Designing a minibinder for a carboxymuconolactone decarboxylase-like protein

The surface this binder covers is mostly helical, with methionines, prolines and aromatic rings lying among arginines and other polar groups. It belongs to a carboxymuconolactone decarboxylase-like domain-containing protein from Alphaproteobacteria.

Target sequence: MASRPPRIAPLKREDAAPQVEAMYRRMEAMGNSPPNMHLTFGKNPGLYEKWLPFATYIIPASSLGHRDRQILILRSAFKWQCGYVWSQHVRISRFFAALSDQEIAALCNDGTDESWSPTERALIAAVDETRTVGEISDPVWKVLAVRYGEDQLLDLVFTIGQYALISTALRSLRVQLDGGFSLPDWAAI

Starting binder, 63 residues in four helices: MKSQEEREEELIKGLSPEEREDAEKFYRELFEFFENGEDFESFAKKVPNPDKRRILGAFLLNV

Computed backbone of the complex, before any changes:
């Protein structure tokens, strides 16, 4: 299947604002080329500067454990049909042993697999309900509030919101996968 | 030829439990370096293995 070209082309390095180029150099100091998402968002330096610290908090600095966070993120990627987020976070889930391959596949079903704990079903339902209704229902919230403290409940809600935001942006802008990744069967770019 | 994803998966599968624990510690330290703008030389002394720096940096950057 032919990919759809990006609606906003990735930034050429010579066109980067100084503070954006400085961030790209920090990525390169870590041994990484700037990903397409970063090269796209970097076309608006003000947006990029405000978005990036928040986005990177959600991943390493969150009060949620790897497993819970990856359930929220991968379920969000599936519900928003965002292959970019999905492919990246499958790798992260495997690296931290957060989810098995069977569990990752089960996030693409109706979310009722009996192997999920009651809390994990509530995490999946929270994504689904916010996607379809716009808020987490009282029954699902009650389960989550027993398990998580207020700082974790805030991180939970903001993680769901961040990946709705990112999935919308990546899909609308048609940000292309970085080299060496492949889309899942259900995904659009 | 192996894709970048396939090569990275092979590296990750080869990690021992001790190496995996070190990678988690490094991942948090990498976030602090990225946010706080520490110079690279100081950071590289903490994690001398460039493959670990690259892989964990990639994870940090792929939100």

Nothing here is measured in a lab: the structures are predicted, and each effect is judged by computation. Every swap is made in the binder, on the running best, which is initially the starting design.

What does Gly57Tyr do in helix 4? Predicted affinity falls. The glycine only grazes target Met30 and Asn32, and with tyrosine the binder cannot be placed reliably. There may be too little room for a ring.

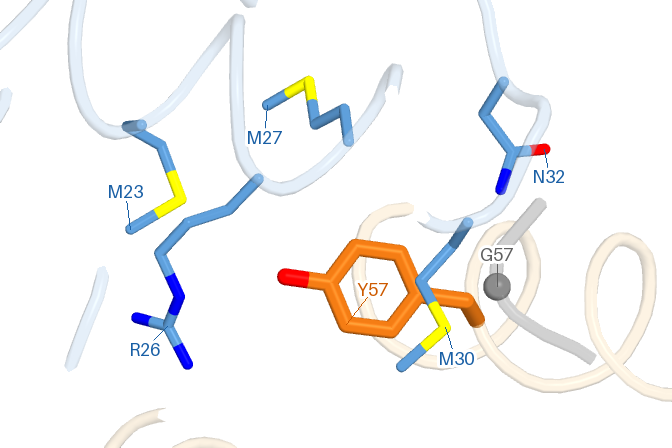
Gly57Tyr, with the old residue in gray, the new in orange, and target residues including Met30 and Asn32 in blue. Each close-up shows one of several predicted models, with close polar atoms joined by dashes; only those that persist from model to model count as bonds in the text.

How does Glu9Arg + Tyr27Lys fare? It is expected to hurt. Binder Glu9 forms a salt bridge with target Arg94, while Tyr27 in helix 2 rests against target Ile59, Pro60 and Phe96. The mutant has no dependable bound structure, and either charge repulsion or lost aromatic packing could be responsible.

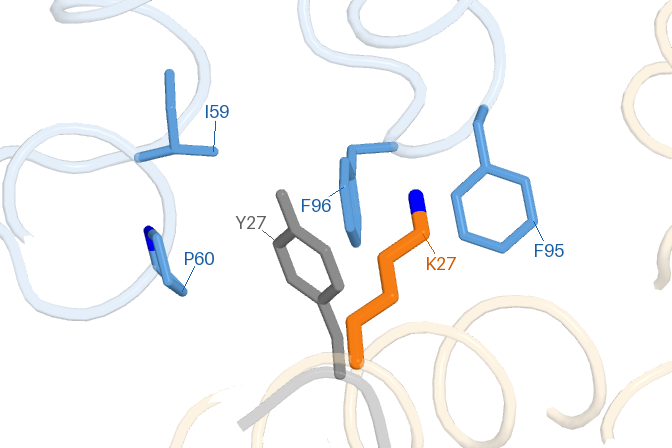
Tyr27Lys, overlaid on the earlier pose, beside target Ile59, Pro60 and Phe96.

Does Glu8Asp in helix 1 matter? Computed binding stays about level, and the swap is not kept. The shorter acid still pairs with target Arg91, although binder Glu9 loses its bridge to target Arg94.

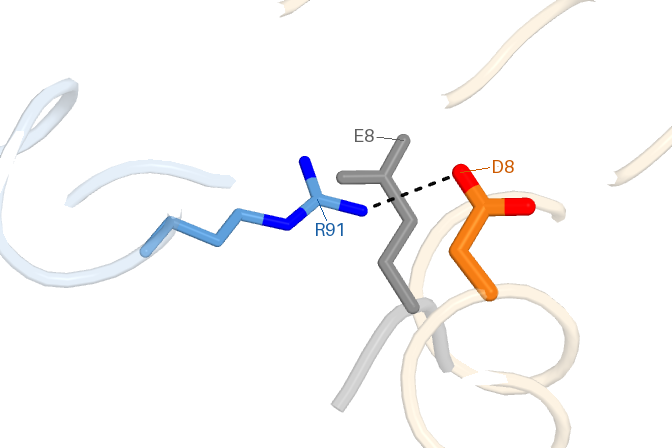
Glu8Asp beside target Arg91.

What follows from Glu24Val in helix 2? Computed binding goes down. The glutamate lies against target Phe96, whereas valine leaves the binder's placement uncertain. That contact alone explains little, though a beta-branched residue may suit this helix poorly.

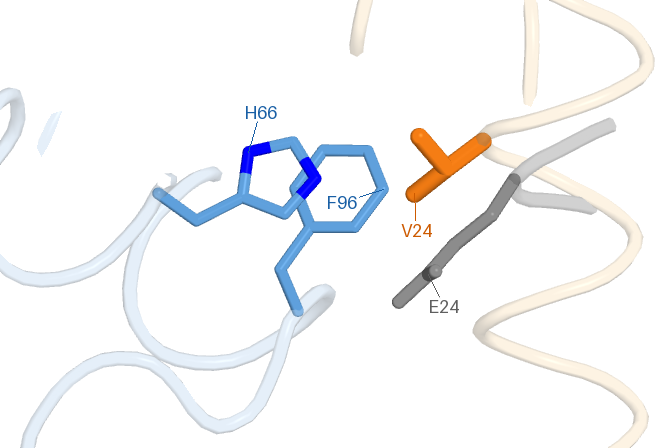
Glu24Val, overlaid on the earlier pose, near target His66 and Phe96.

And Glu24Leu + Glu35Leu + Phe59Thr? Predicted affinity falls. Beforehand, binder Glu24 touches target Phe96, binder Glu35 hydrogen-bonds to target Thr56, and binder Phe59 nestles against target Arg91, Ile92 and Phe95. No convincing complex emerges afterward. Losing the ring is a plausible cause, but the three swaps cannot be separated.

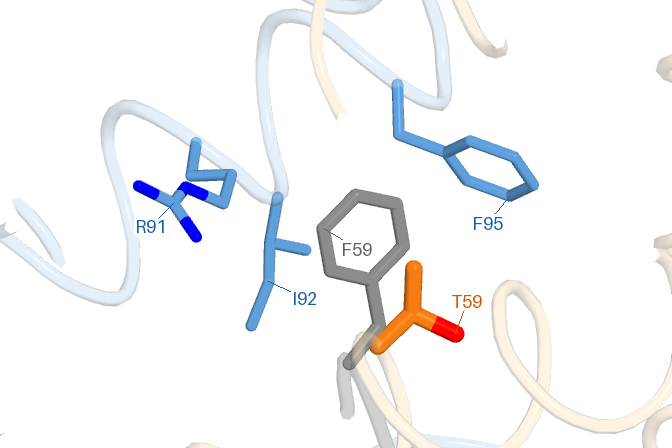
Phe59Thr with target Arg91, Ile92 and Phe95.

What is the effect of Ser3Leu + Tyr27Val? The pair is expected to hurt, and its binding geometry is unresolved. Binder Ser3 merely brushes target Gly180, so suspicion rests more on position 27, where valine probably cannot span target Ile59, Pro60 and Phe96 as tyrosine does.

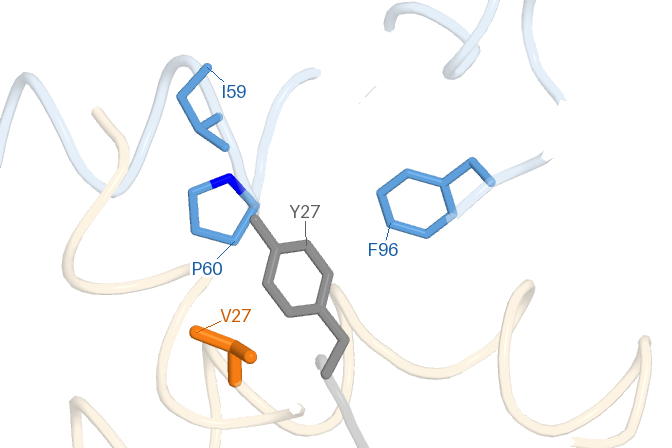
Tyr27Val with target Ile59, Pro60 and Phe96.

How does helix 4 take Leu56His + Phe59Tyr? Computed binding goes down, with no trustworthy placement. Both original side chains lean on target Phe95. Each swap adds polar atoms, which may be costly to bury against this greasy patch.

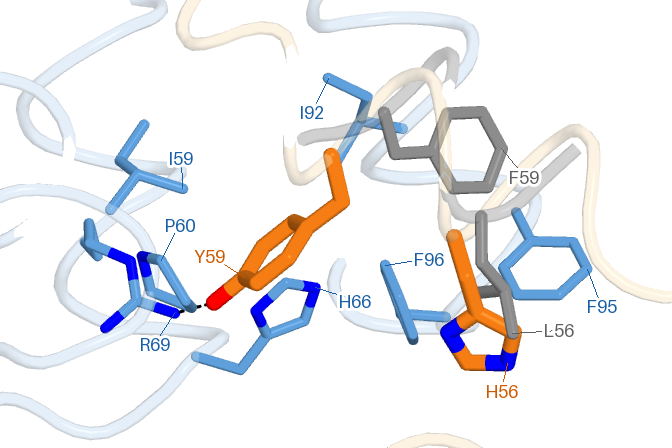
Leu56His + Phe59Tyr near target Ile92, Phe95 and Phe96.

What about Glu35Ile in helix 2? Predicted affinity rises, and this mutant becomes the running best. A hydrogen bond to target Thr56 gives way to packing against target Leu52, Pro53 and Thr56, suggesting that this largely nonpolar spot prefers hydrocarbon to charge. The gain comes even though binder Arg20 loses its hydrogen bond to the backbone of target Phe95.

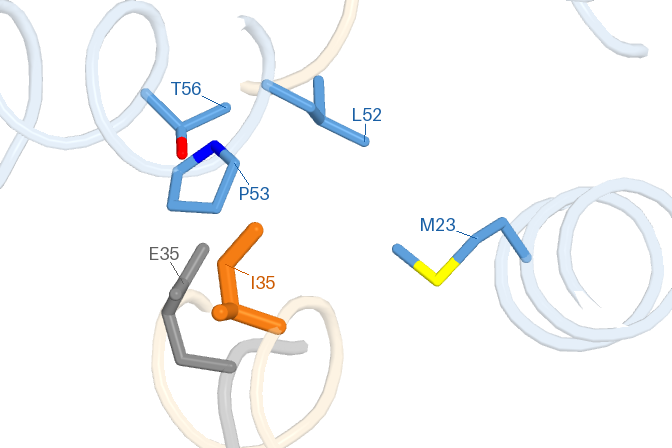
Glu35Ile with target Leu52, Pro53 and Thr56.

Where does Arg54Gln + Asn62Gly lead? Predicted affinity hardly moves, so neither swap is retained. Glutamine preserves the contacts with target Met30, Gly31 and Asn32 and adds a hydrogen bond to the last. Glycine gives up bonds to target Gln88 and His89, while binder Val63 gains backbone bonds to target His89 and Tyr163. These changes may cancel.

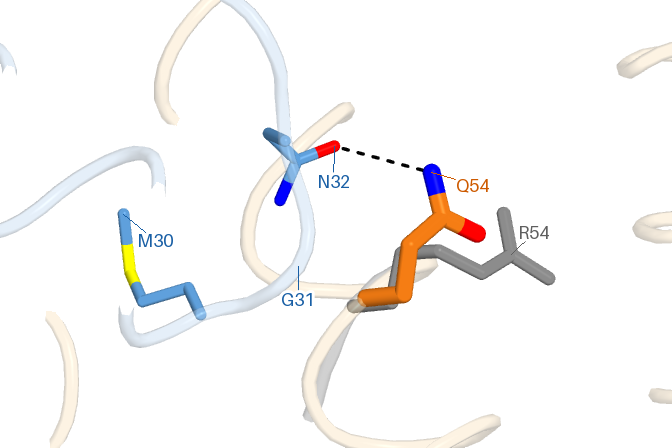
Arg54Gln beside target Met30, Gly31 and Asn32.

What comes of Phe34Leu + Val63Gly? Computed binding goes up, and both swaps carry forward. Leucine covers less than the ring did but still meets target Met23 and Met27 and keeps the backbone bond to target Arg26. The terminal glycine trades packing on target Ala55 for backbone bonds to target His89 and Tyr163, while binder Asn62 loses its hydrogen bonds. A flexible end may settle more easily, though either swap could supply the gain.

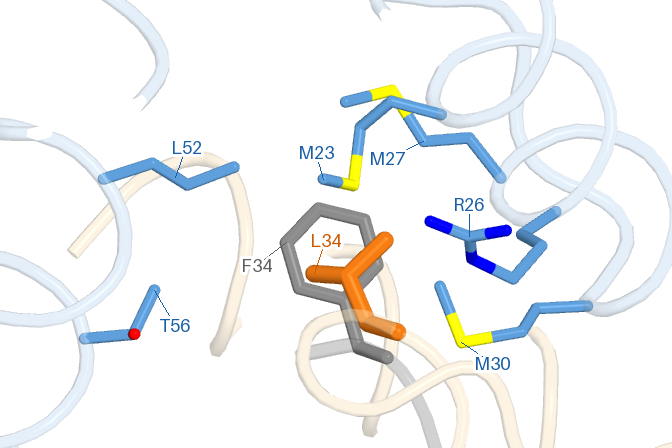
Phe34Leu among target Met23, Arg26, Met27, Met30 and Leu52.

Does Phe31Tyr in helix 2 change anything? It is expected to make little difference and is left behind. The ring stays on target Thr56 and also reaches target Pro60, while one hydrogen bond appears elsewhere and another disappears. The hydroxyl seems to be tolerated.

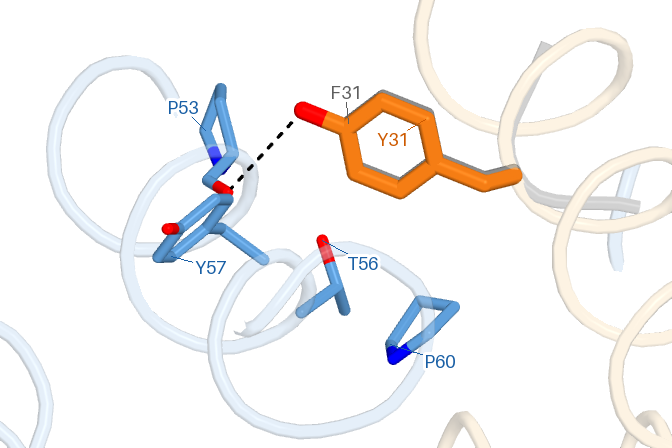
Phe31Tyr with target Pro53, Thr56, Tyr57 and Pro60.

How does Phe31Val + Arg54Val + Gly57Pro compare? Predicted affinity falls steeply, and no reliable complex remains. In the running best, binder Phe31 sits on target Thr56, and binder Arg54 and Gly57 face the target stretch from Met30 to Asn32. Proline could distort helix 4 and its backbone bonds there, but the valines may share the blame.

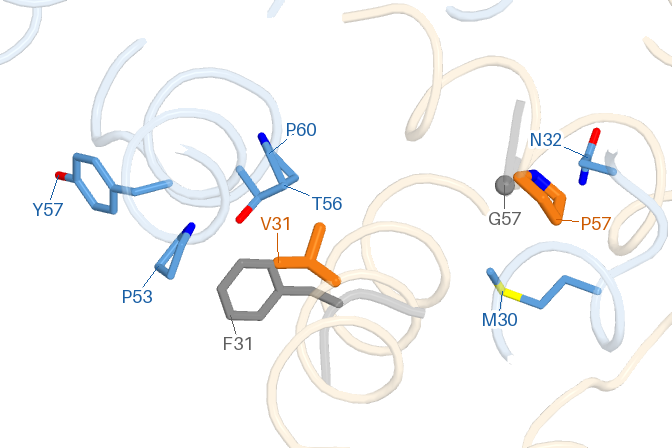
Phe31Val + Gly57Pro near target Met30, Asn32, Thr56 and Pro60.

What happens with Phe33Glu + Ile35Gln? Computed binding goes down sharply. The phenylalanine covers target Arg26, Ala29 and Met30, and the isoleucine covers target Leu52 and Pro53. With both made polar, the binder finds no definite seat, probably because helix 2 loses nonpolar packing on two patches at once.

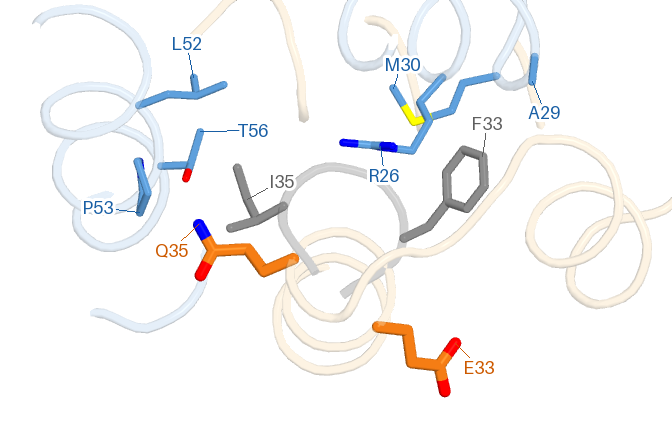
Phe33Glu + Ile35Gln, overlaid on the earlier pose, near target Arg26, Met30, Leu52 and Pro53.

What does Glu8Asp + Arg54Lys + Ala58Ser bring? It is expected to help, and all three swaps join the running best. Aspartate keeps the salt bridge to target Arg91, and lysine keeps the contacts from target Met30 to Asn32. Where alanine skimmed target Asn32, serine hydrogen-bonds to target Arg91. Binder Met1 and Arg7 also reach target Gly179. Since Glu8Asp alone was neutral earlier, the serine bond is an attractive explanation, but it is never tested alone.

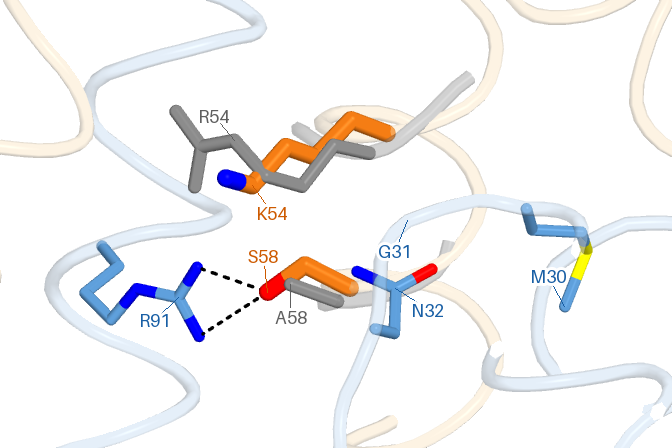
Arg54Lys + Ala58Ser with target Met30, Gly31, Asn32 and Arg91.

How does helix 2 respond to Ala23Arg + Glu24Ile? Predicted affinity falls. Arginine extends the alanine's contact with target Phe95 to target Phe96, but isoleucine forfeits the hydrogen bond that glutamate now makes to target His66 and scarcely reaches target Pro60. The contacts with target Gly179 also vanish. As with Glu24Val, replacing the glutamate with a branched hydrocarbon may be the problem.

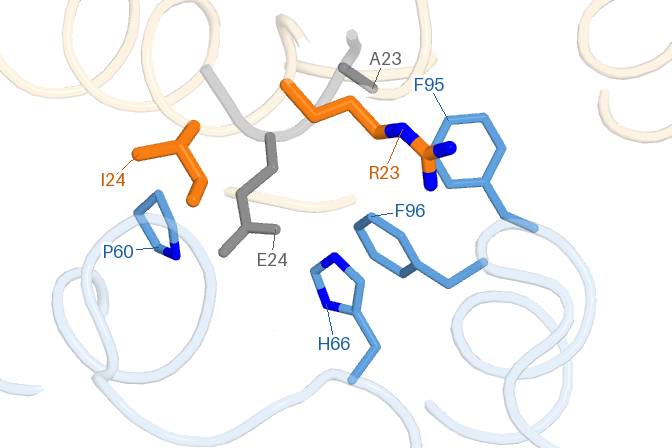
Ala23Arg + Glu24Ile with target Pro60, His66, Phe95 and Phe96.

And Asn62Ala, at the end of helix 4? Computed binding goes up, and the swap is kept. Alanine still touches target Gln88 but loses the asparagine's hydrogen bond to it and the contact with target Pro35. Binder Phe59 gains packing on target Phe96 and binder Leu61 on target His38, while binder Leu56 leaves target Phe95. A small, helix-favoring residue may let its neighbors fit more closely.

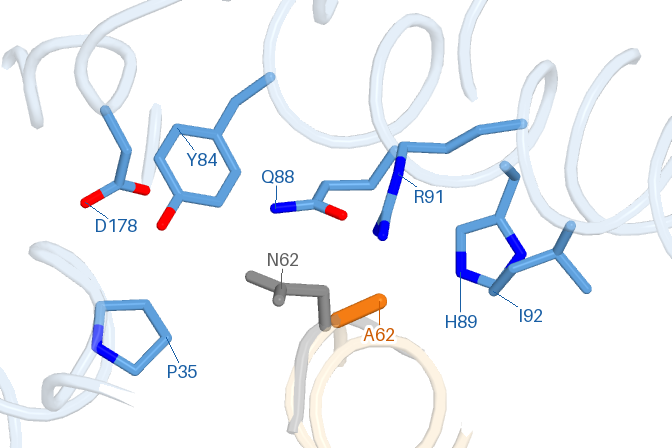
Asn62Ala near target Pro35, Gln88 and His89.

The overall best carries Glu8Asp + Phe34Leu + Glu35Ile + Arg54Lys + Ala58Ser + Asn62Ala + Val63Gly. Its interface is confidently modelled, and its predicted binding is far better than that of the start.

Final sequence: MKSQEERDEELIKGLSPEEREDAEKFYRELFEFLINGEDFESFAKKVPNPDKRKILGSFLLAG

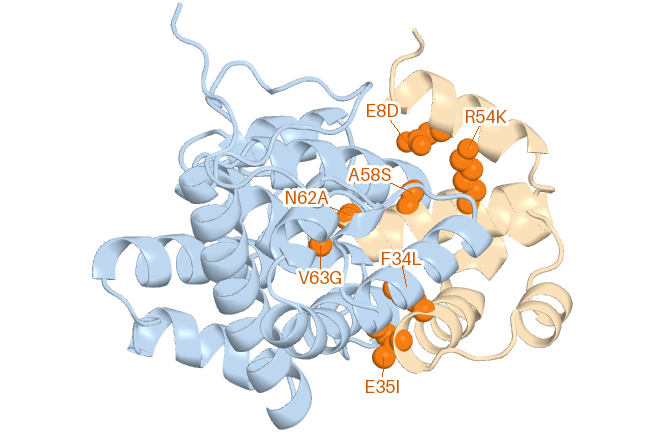
The whole final complex, with the target pale blue, the binder pale orange and the changed side chains as orange spheres.

The predictions favor a broad nonpolar face on helices 2 and 4. Binder Tyr27 supplies a ring for target Ile59, Pro60 and Phe96, and binder Phe59 supplies one for target Ile92, Phe95 and Phe96. Binder Phe33, Leu34 and Ile35 cover the target helix around Met27 and the patch at target Leu52 and Pro53, while binder position 31 accepts phenylalanine or tyrosine.

Around that face, they favor an acid at binder position 8 for target Arg91, possibly aided by serine at 58, and glutamate at 24 near target His66. Binder position 54 keeps its backbone bonds with arginine, lysine or glutamine, and small residues appear to suit 62 and 63. The changes to avoid are bulk at binder position 57 and valine at 24. Judging from combined swaps only, so are proline at 57, replacement of Tyr27 or Phe59, and polar side chains at 33 and 35 together.